Student: The target is a LUD domain-containing protein from a candidate division KSB1 bacterium.

Target sequence: MKTSRERILKRLRTAAPAGHFLPSQSDGEIFVWQAGNQAEAITAFADKLALLKAEFYRVANTHEAATQLQALLMPLAHHDHKEAGRPQFLRHASVLLEEIMRQEPWLQANIAVQTENIAAREFAHYKAGITTVESLVARTGSIVVSSAGNGGRRLSVLPPFHIAIATLDQLVDSLDDAIANFRKSGRERLTSALTVITGPSRTADIEKILVLGAHGPKRLAVILVG

Starting minibinder: DDDDDDDDDELLRLLTAPFNVELIITKNGVYIFIYDPDDDDDDDDEDKAILKFYFSFDGDDDDDELDEAIRRLDNMILEAVKELN

The predicted pose of the binder on its target:
């Protein structure tokens, strides 16, 4: 007897070329949705995040982003460690993130900057990973991060809470728009990996939440600035 | 009543499980990896991608082939999101 999960996974496998590393050139029907305007794209993205049980916050500027970020993190920083003074949250180097951190001393004190490739087990020490994005995809509610610009896959996937901070110009309609924009930027020449994250992991009750690996974050929030 | 809730929980988990897709874009092609969020994955020990794709750039129509592959991937993600209904 197949579970609903097995039926869904079978559909995903059937929609993609089966058993090949090299994909066949499918002539499958491609229906490309396009938003009529930016407000419609924002609404579509927010609706998809709600369906995915992810959180969406729209703020006007980096000061409001700092306020929102602190509101998300401060309840988690509450004080169940004997290792006082160790930052409990992790971010990558970014001009945007630095501007946000500058708005609030609490954020500066509690969010460490990833400096090197940290071993996967080290991410267990952090309650959230904070990243920027390459793109937000309105059609699917997806977040695109790159190894070159957004701290790498592990920062987005291994901490139990991923907070993605994006600007309005990074919201695109579809995944192919996101990839086209990335290629125009020239960063593809650096052999960058792109990770497309669609919703938080809902497998917390399946015993995998504490195991470091390919599981997505238990909780996902997007702060859209603009 | 709890048994009915267990079936709904299983379906909800399947419908809302994240789809982690990794694209590796090189000058010679694009690799696409789709990971099962339920698999035990240890980055130190093995790759657990359930689907792997590779598109090579081997002619004047490479951009068209990549665009079609990416649109198909977008549709697969959208169909999975729709199952959350």
């Amino acid at each position: 007897m197949k579970t609903s999960r097995e039926r869904i996974l079978k559909r995903l496998r059937t929609a993609a070329p089966a058993g090949h590393f090299l994909p066949s050139q499918s002539d499958g029907e491609i229906f490309v949705w396009q938003a009529g305007n930016q407000a419609e794209a924002i609404t579509a993205f927010a609706d998809k995040l709600a369906l995915l049980k992810a959180e969406f916050y729209r703020v006007a500027n980096t000061h409001e982003a700092a306020t929102q970020l602190q509101a998300l993190l401060m309840p988690l920083a509450h004080h169940d460690h004997k290792e006082a003074g160790r930052p409990q949250f992790l971010r990558h180097a970014s001009v945007l993130l630095e501007e946000i951190m500058r708005q609030e001393p609490w954020l500066q004190a509690n969010i460490a900057v990833q400096t090197e490739n940290i071993a996967a087990r080290e991410f267990a020490h952090y309650k959230a990973g904070i990243t920027t994005v390459e793109s937000l995809v309105a059609r699917t509610g997806s977040i695109v991060v790159s190894s070159a610009g957004n701290g790498g896959r592990r920062l987005s996937v291994l901490p139990p809470f991923h907070i993605a901070i994006a600007t309005l110009d990074q919201l695109v309609d579809s995944l192919d728009d996101a990839i086209a924009n990335f290629r125009k930027s020239g960063r593809e020449r650096l052999t960058s990996a792109l990770t497309v994250i669609t919703g938080p992991s809902r497998t917390a009750d399946i015993e995998k939440i504490l195991v470091l690996g390919a599981h997505g974050p238990k909780r996902l929030a997007v702060i859209l600035v603009g | 009543d709890d048994d009915d809730d267990d079936d709904d929980d299983e379906l909800l988990r399947l419908l809302t499980a994240p789809f982690n897709v990794e694209l590796i874009i090189t000058k010679n092609g694009v690799y696409i990896f789709i990971y099962d969020p339920d698999d035990d994955d240890d980055d130190d020990d093995e790759d657990k991608a359930i689907l792997k794709f590779y598109f090579s750039f081997d002619g004047d129509d490479d951009d068209d082939e990549l665009d079609e592959a990416i649109r198909r991937l977008d549709n697969m993600i959208l169909e999975a999101v729709k199952e959350l209904n």

All structures and effects on binding here are a prediction model's presumably reasonable guesses, not measurements.

How does the first candidate fare, with binder substitutions P37A, F53Y, D74N and N75M?

Tutor: It ranks worse, so the start remains the working design. In the binder's second helix, D74 forms a salt bridge with target R139 and a hydrogen bond to the backbone of target L175, while N75 hydrogen-bonds to the same arginine. Disturbing this polar cluster may be the cost, but four residues change and the candidate cannot be placed reliably on the target.

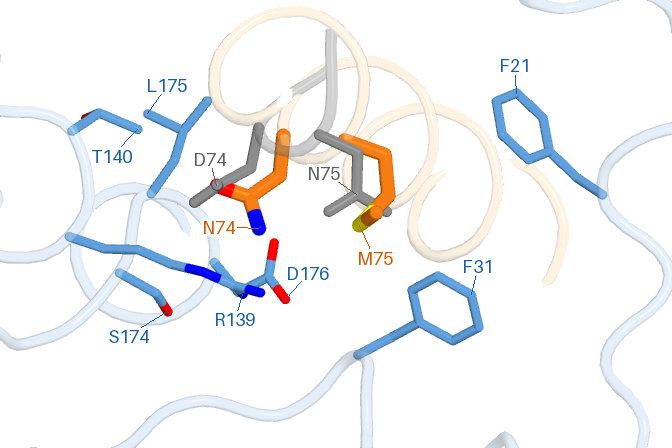
D74N and N75M near target R139, L175 and D176, with old side chains gray, new ones orange and target residues blue. Here and below, any dashes link polar atoms that lie close in one sampled model; the discussion ignores those that don't recur across predictions.

Student: What about Y31W, Y54W and R71K?

Tutor: They are predicted to be neutral and are not kept. Neither tryptophan makes a lasting target contact. Binder K71 still rests against target D176, though without arginine's salt bridge, so that bridge may be dispensable.

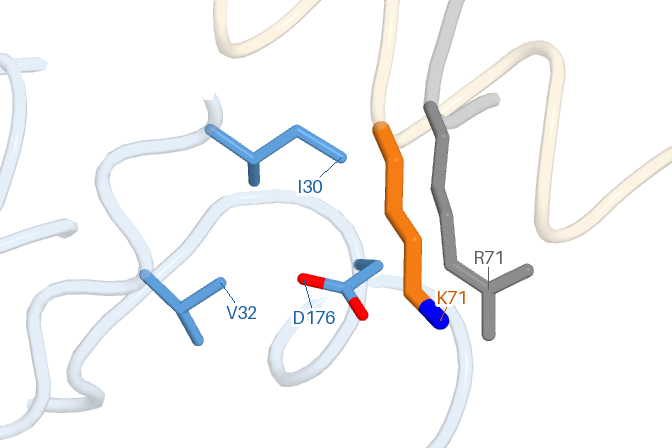
R71K with target I30, V32 and D176.

Student: And T16D, A17Q, L51E and F53Y?

Tutor: The rank hardly moves, and the working design stays. On the binder's third strand, Y53 lies against target G19 and F21, where phenylalanine made only glancing contact. However, the binder shifts and its P37 loses a backbone hydrogen bond to target H215, so gains and losses may cancel.

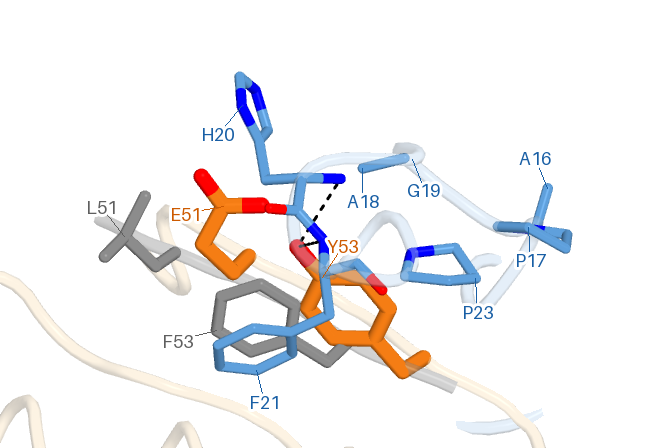
F53Y and L51E near target P17, G19 and F21.

Student: What does F19P do alone?

Tutor: It ranks better and gives the new working design. Binder F19, in the loop before the first strand, only grazed target V196, I197 and T198, and proline grazes just V196. The binder resettles, bringing its A17 against target R202 and its A69 against target F21. Proline restricts the backbone, so the gain may come from loop shape.

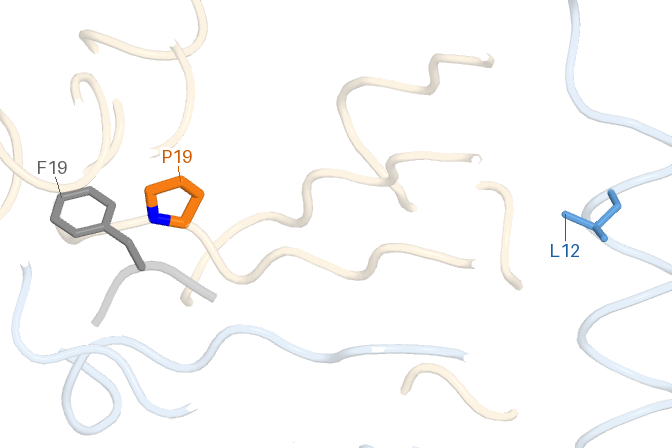
F19P with target L12.

Student: Next, L23I, D38F, Y54S and L84T?

Tutor: These are predicted to be tolerated, but are not adopted. Binder I23 keeps leucine's packing against target I179 and its backbone hydrogen bond with target L194, as suits a conservative strand substitution. Binder F38 finds target R202, while the smaller T84 loosens contact with target L52.

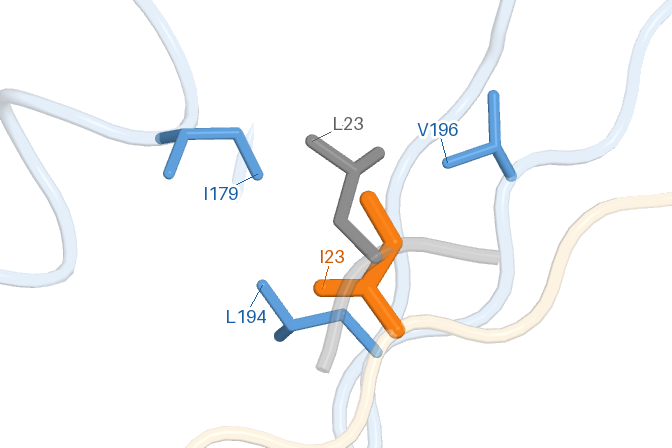
L23I with target I179, L194 and V196.

Student: How about L15F, T16I, D43F and A69I?

Tutor: That candidate ranks far worse and is dropped. Binder position 15, previously free of the target, now makes backbone hydrogen bonds with target L194 and V196, the usual partners of the binder's first strand. Binder A17, P18 and V21 all lose packing. The new contacts seem to compete with the existing arrangement, though no single substitution can be blamed.

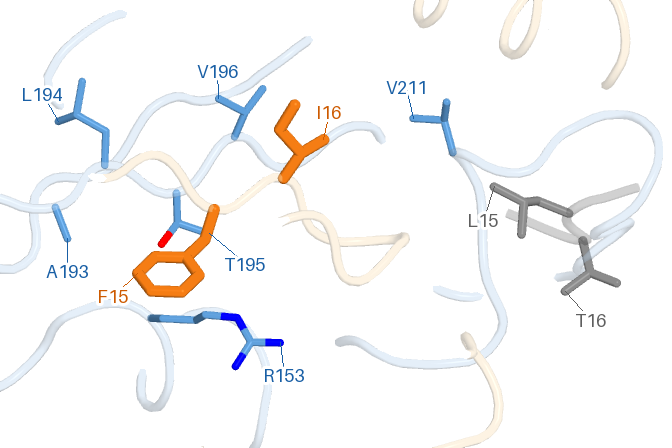
L15F and T16I near target R153, L194 and V196, with the old binder overlaid on the new pose.

Student: What happens with R13K?

Tutor: It is predicted to be neutral, and R13 stays. Neither side chain engages the target from this spot in the first helix, and the charge is unchanged.

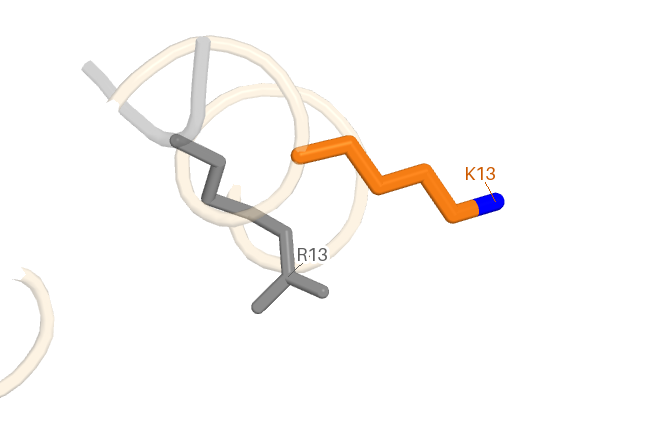
R13K, with no target residue near enough to draw.

Student: And L84R?

Tutor: It ranks level with the working design, which keeps its leucine. Arginine's long aliphatic stem can still lean on target L52, but its charge sits near target R202. A new contact between binder P18 and target L52 may offset any repulsion.

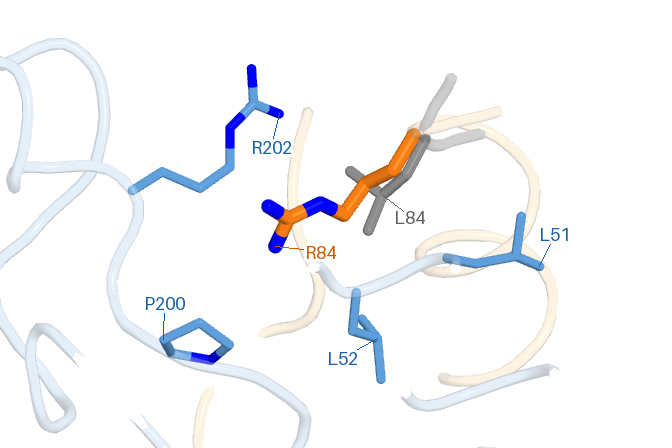
L84R among target L51, L52, P200 and R202.

Student: What of D43E, I70T, R71H and N75D?

Tutor: Together they are predicted to be deleterious, so none is kept. Binder I70 spans target L175, D176 and I179, whereas the smaller, polar threonine holds only D176, which binder H71 scarcely reaches. Lost hydrophobic packing plausibly outweighs the salt bridge that binder D75 gains with target R139.

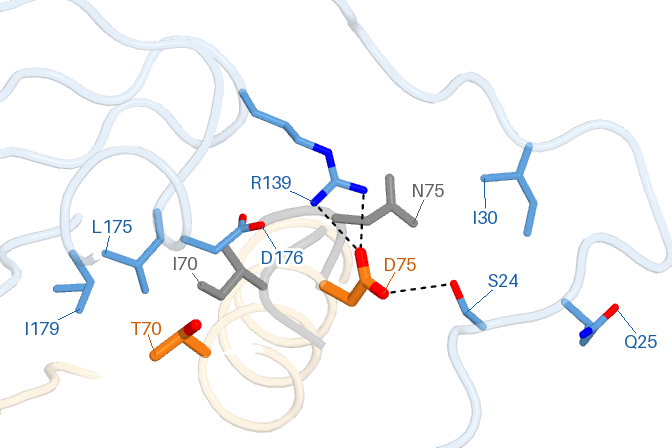
I70T and N75D near target R139, L175, D176 and I179.

Student: How do I34L, D39N and L73E compare?

Tutor: They rank worse and are set aside. Binder L73 sits against target L175, and glutamate, a poor partner for leucine, nearly loses that contact. Binder position 34 also lets go of target F21. Either loss could matter.

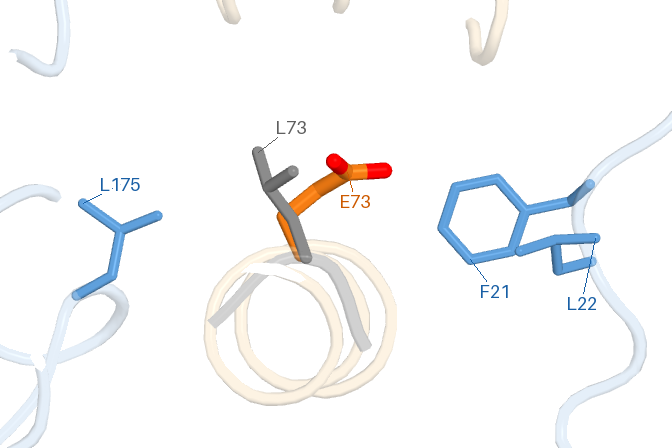
L73E with target F21, L22 and L175.

Student: And D9F, Y31F, D67Q and D74Y?

Tutor: This set is predicted to be severely damaging and is discarded. No dependable placement emerges, so the new contacts are unknown. Tyrosine cannot reproduce binder D74's salt bridge with target R139. The candidate carrying D74N also lacked a clear placement, which points toward this aspartate without isolating it.

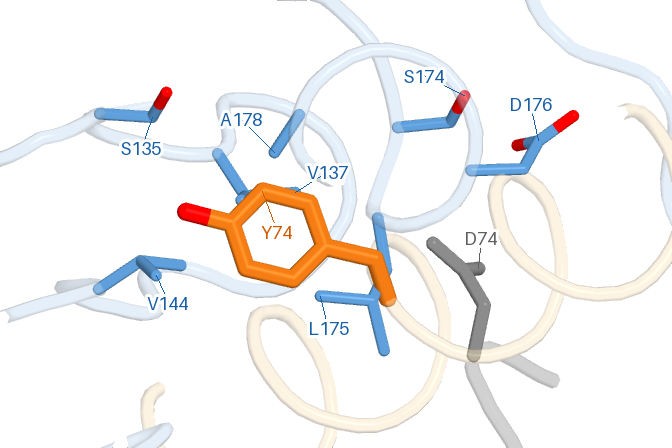
D74Y near target V137, L175 and D176, with the variant overlaid on the earlier pose.

Student: What comes of D9K, D39S and V81I?

Tutor: The ranking is essentially unchanged, so the working design stands. Binder I81 retains valine's contact with target L52 and trades target L51 for T140 and T198. There appears to be room for a larger hydrophobic residue, without a net gain in this combination.

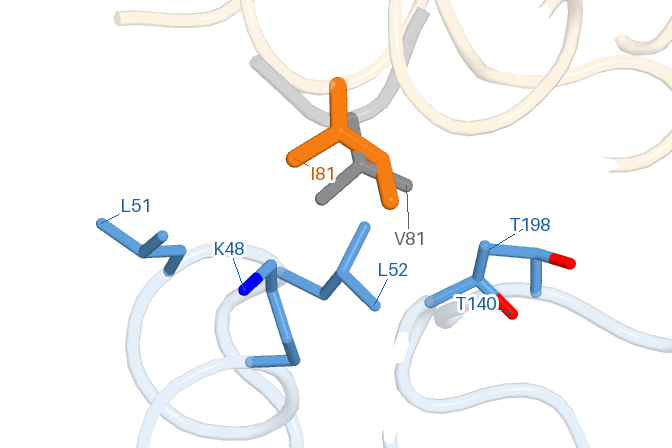
V81I among target L51, L52, T140 and T198.

Student: Then I32V, D42L, I70T and L84M?

Tutor: The candidate ranks worse and is not carried forward. Binder L42 gains packing against target R121, and M84 keeps leucine's contacts, but T70 again loses target L175. That repetition suggests isoleucine matters here, although binder F57 and V81 also lose contacts.

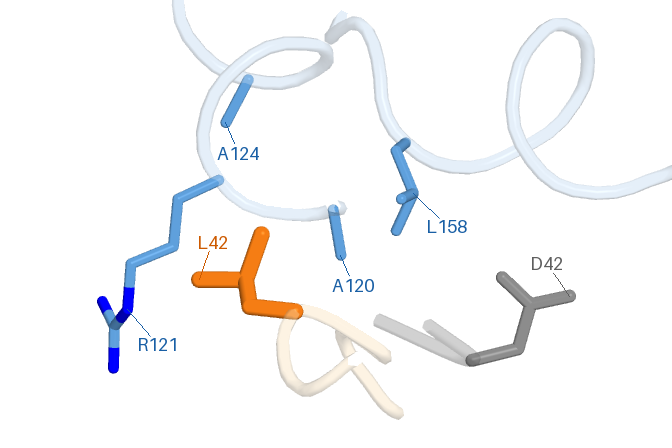
D42L near target R121 and L158, with the old binder overlaid on the new pose.

Student: What about T16Q, T26I, Y35F and L78F?

Tutor: They are predicted to be strongly deleterious and are rejected. Y35F removes the hydroxyl that probably supplies a hydrogen bond to target R11, and L78F puts a bulky ring where leucine met target R139. With the candidate's placement uncertain, the contacts cannot settle the cause.

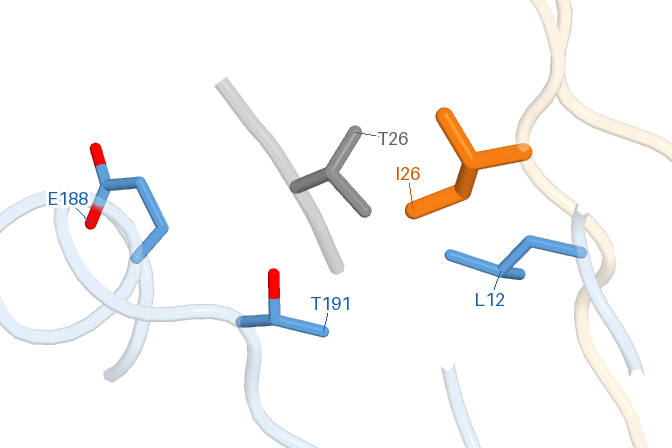
T26I near target L12, E188 and T191, with the variant overlaid on the earlier pose.

Student: And P18Y, E22D, I50K and D67M?

Tutor: These are predicted to be beneficial, and all four enter the working design. Binder P18 rested on target T198; tyrosine instead reaches target T203 and H215, hydrogen-bonding to the histidine. The shorter acid at binder position 22 switches its salt bridge from target R11 to R153 and hydrogen-bonds to target T195.

Binder M67 adds hydrophobic contact with target I179, while K50 stays clear. Binder P19 also gains a backbone hydrogen bond with target T198, extending the pairing beside the first strand. Any of these gains could contribute.

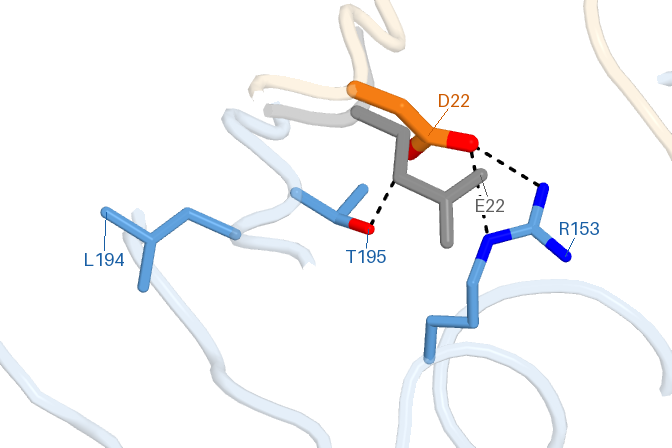
E22D with target R153, L194 and T195, with the old binder overlaid on the new pose.

Student: How do N20L, V21A, D45E and E83L fare?

Tutor: They rank worse, leaving the working design as it is. Binder L20 touches more of the target than asparagine did, and A21 preserves the backbone bond with target V196, so those contacts do not explain the drop. It may reflect a shift that costs binder D22 its packing against target R153, and binder L23 its packing against target V196.

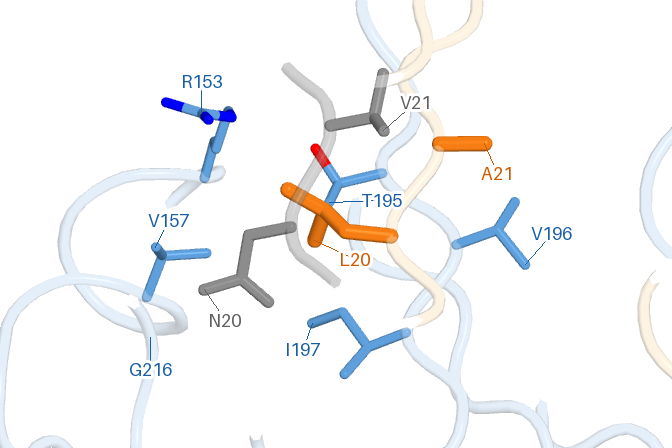
N20L and V21A near target V157, T195, V196 and I197.

Student: What happens with D7I, A17K and E79K?

Tutor: The trio is predicted to be advantageous and joins the working design. Direct contacts explain little: binder I7 and K79 make no stable ones, and K17 only brushes target R202 and H215. As the pose adjusts, binder M67, R72 and N75 gain packing against target D176, F21 and I30, respectively. Reducing the binder's large negative charge might also help.

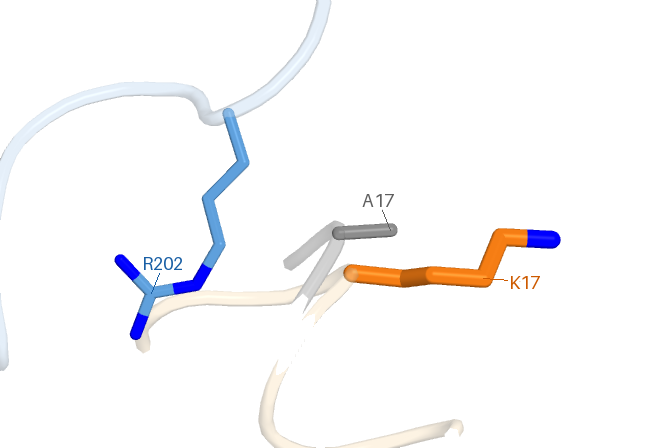
A17K with target R202, with the old binder overlaid on the new pose.

Student: And Y31E, E46P, D47E and D61N?

Tutor: This candidate ranks worse and is not kept. All four positions disengage. Binder Y31 had covered target L12, D47 had a backbone hydrogen bond to target R11 and a salt bridge with target R153, and D61 paired with target R183. Even D47E, which preserves charge, loses its bridge, perhaps because of its length or the neighboring proline.

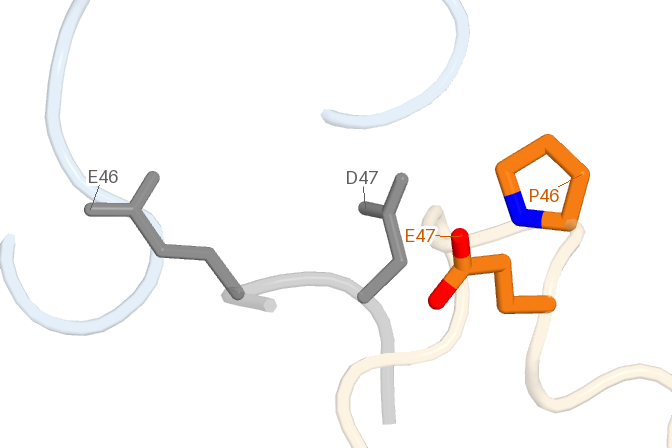
E46P and D47E, with the old binder overlaid on the new pose and no target residue near enough to draw.

Student: Which design is best overall?

Tutor: The one carrying F19P, then P18Y, E22D, I50K and D67M, then D7I, A17K and E79K. It ranks far better than the start, and its interface is confidently predicted.

Final sequence: DDDDDDIDDELLRLLTKYPNVDLIITKNGVYIFIYDPDDDDDDDDEDKAKLKFYFSFDGDDDDDELMEAIRRLDNMILKAVKELN

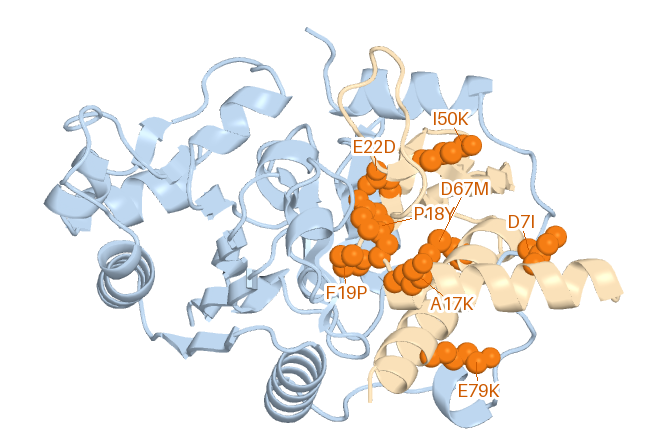
The final complex, with the target pale blue, the binder pale orange and side chains that differ from the start as orange spheres.

Student: So what does this target want from a binder?

Tutor: The predictions favor backbone pairing from binder P19, V21, L23 and I25 to target T198, V196, L194 and S192. Proline at 19 is the only gain traced to a single substitution, and aliphatic side chains at 23 and 25 suit target I179 and F182.

They also favor a helix with hydrophobic I70 and L73 against target L175, I77 against target T140, and an aspartate at 74 pairing with target R139. Around this core, the best model has binder tyrosines at 18, 31 and 35 meeting target H215, L12 and R11, aspartates at 22 and 47 facing target R153, and another at 61 facing target R183.

Binder positions 13, 81 and 84 appear to allow some variation. Though the evidence comes from grouped substitutions, the predictions argue against replacing D74, making 31, 70 or 73 more polar, disturbing the loop salt bridges, or adding first-helix bulk that could compete with the strand pairing.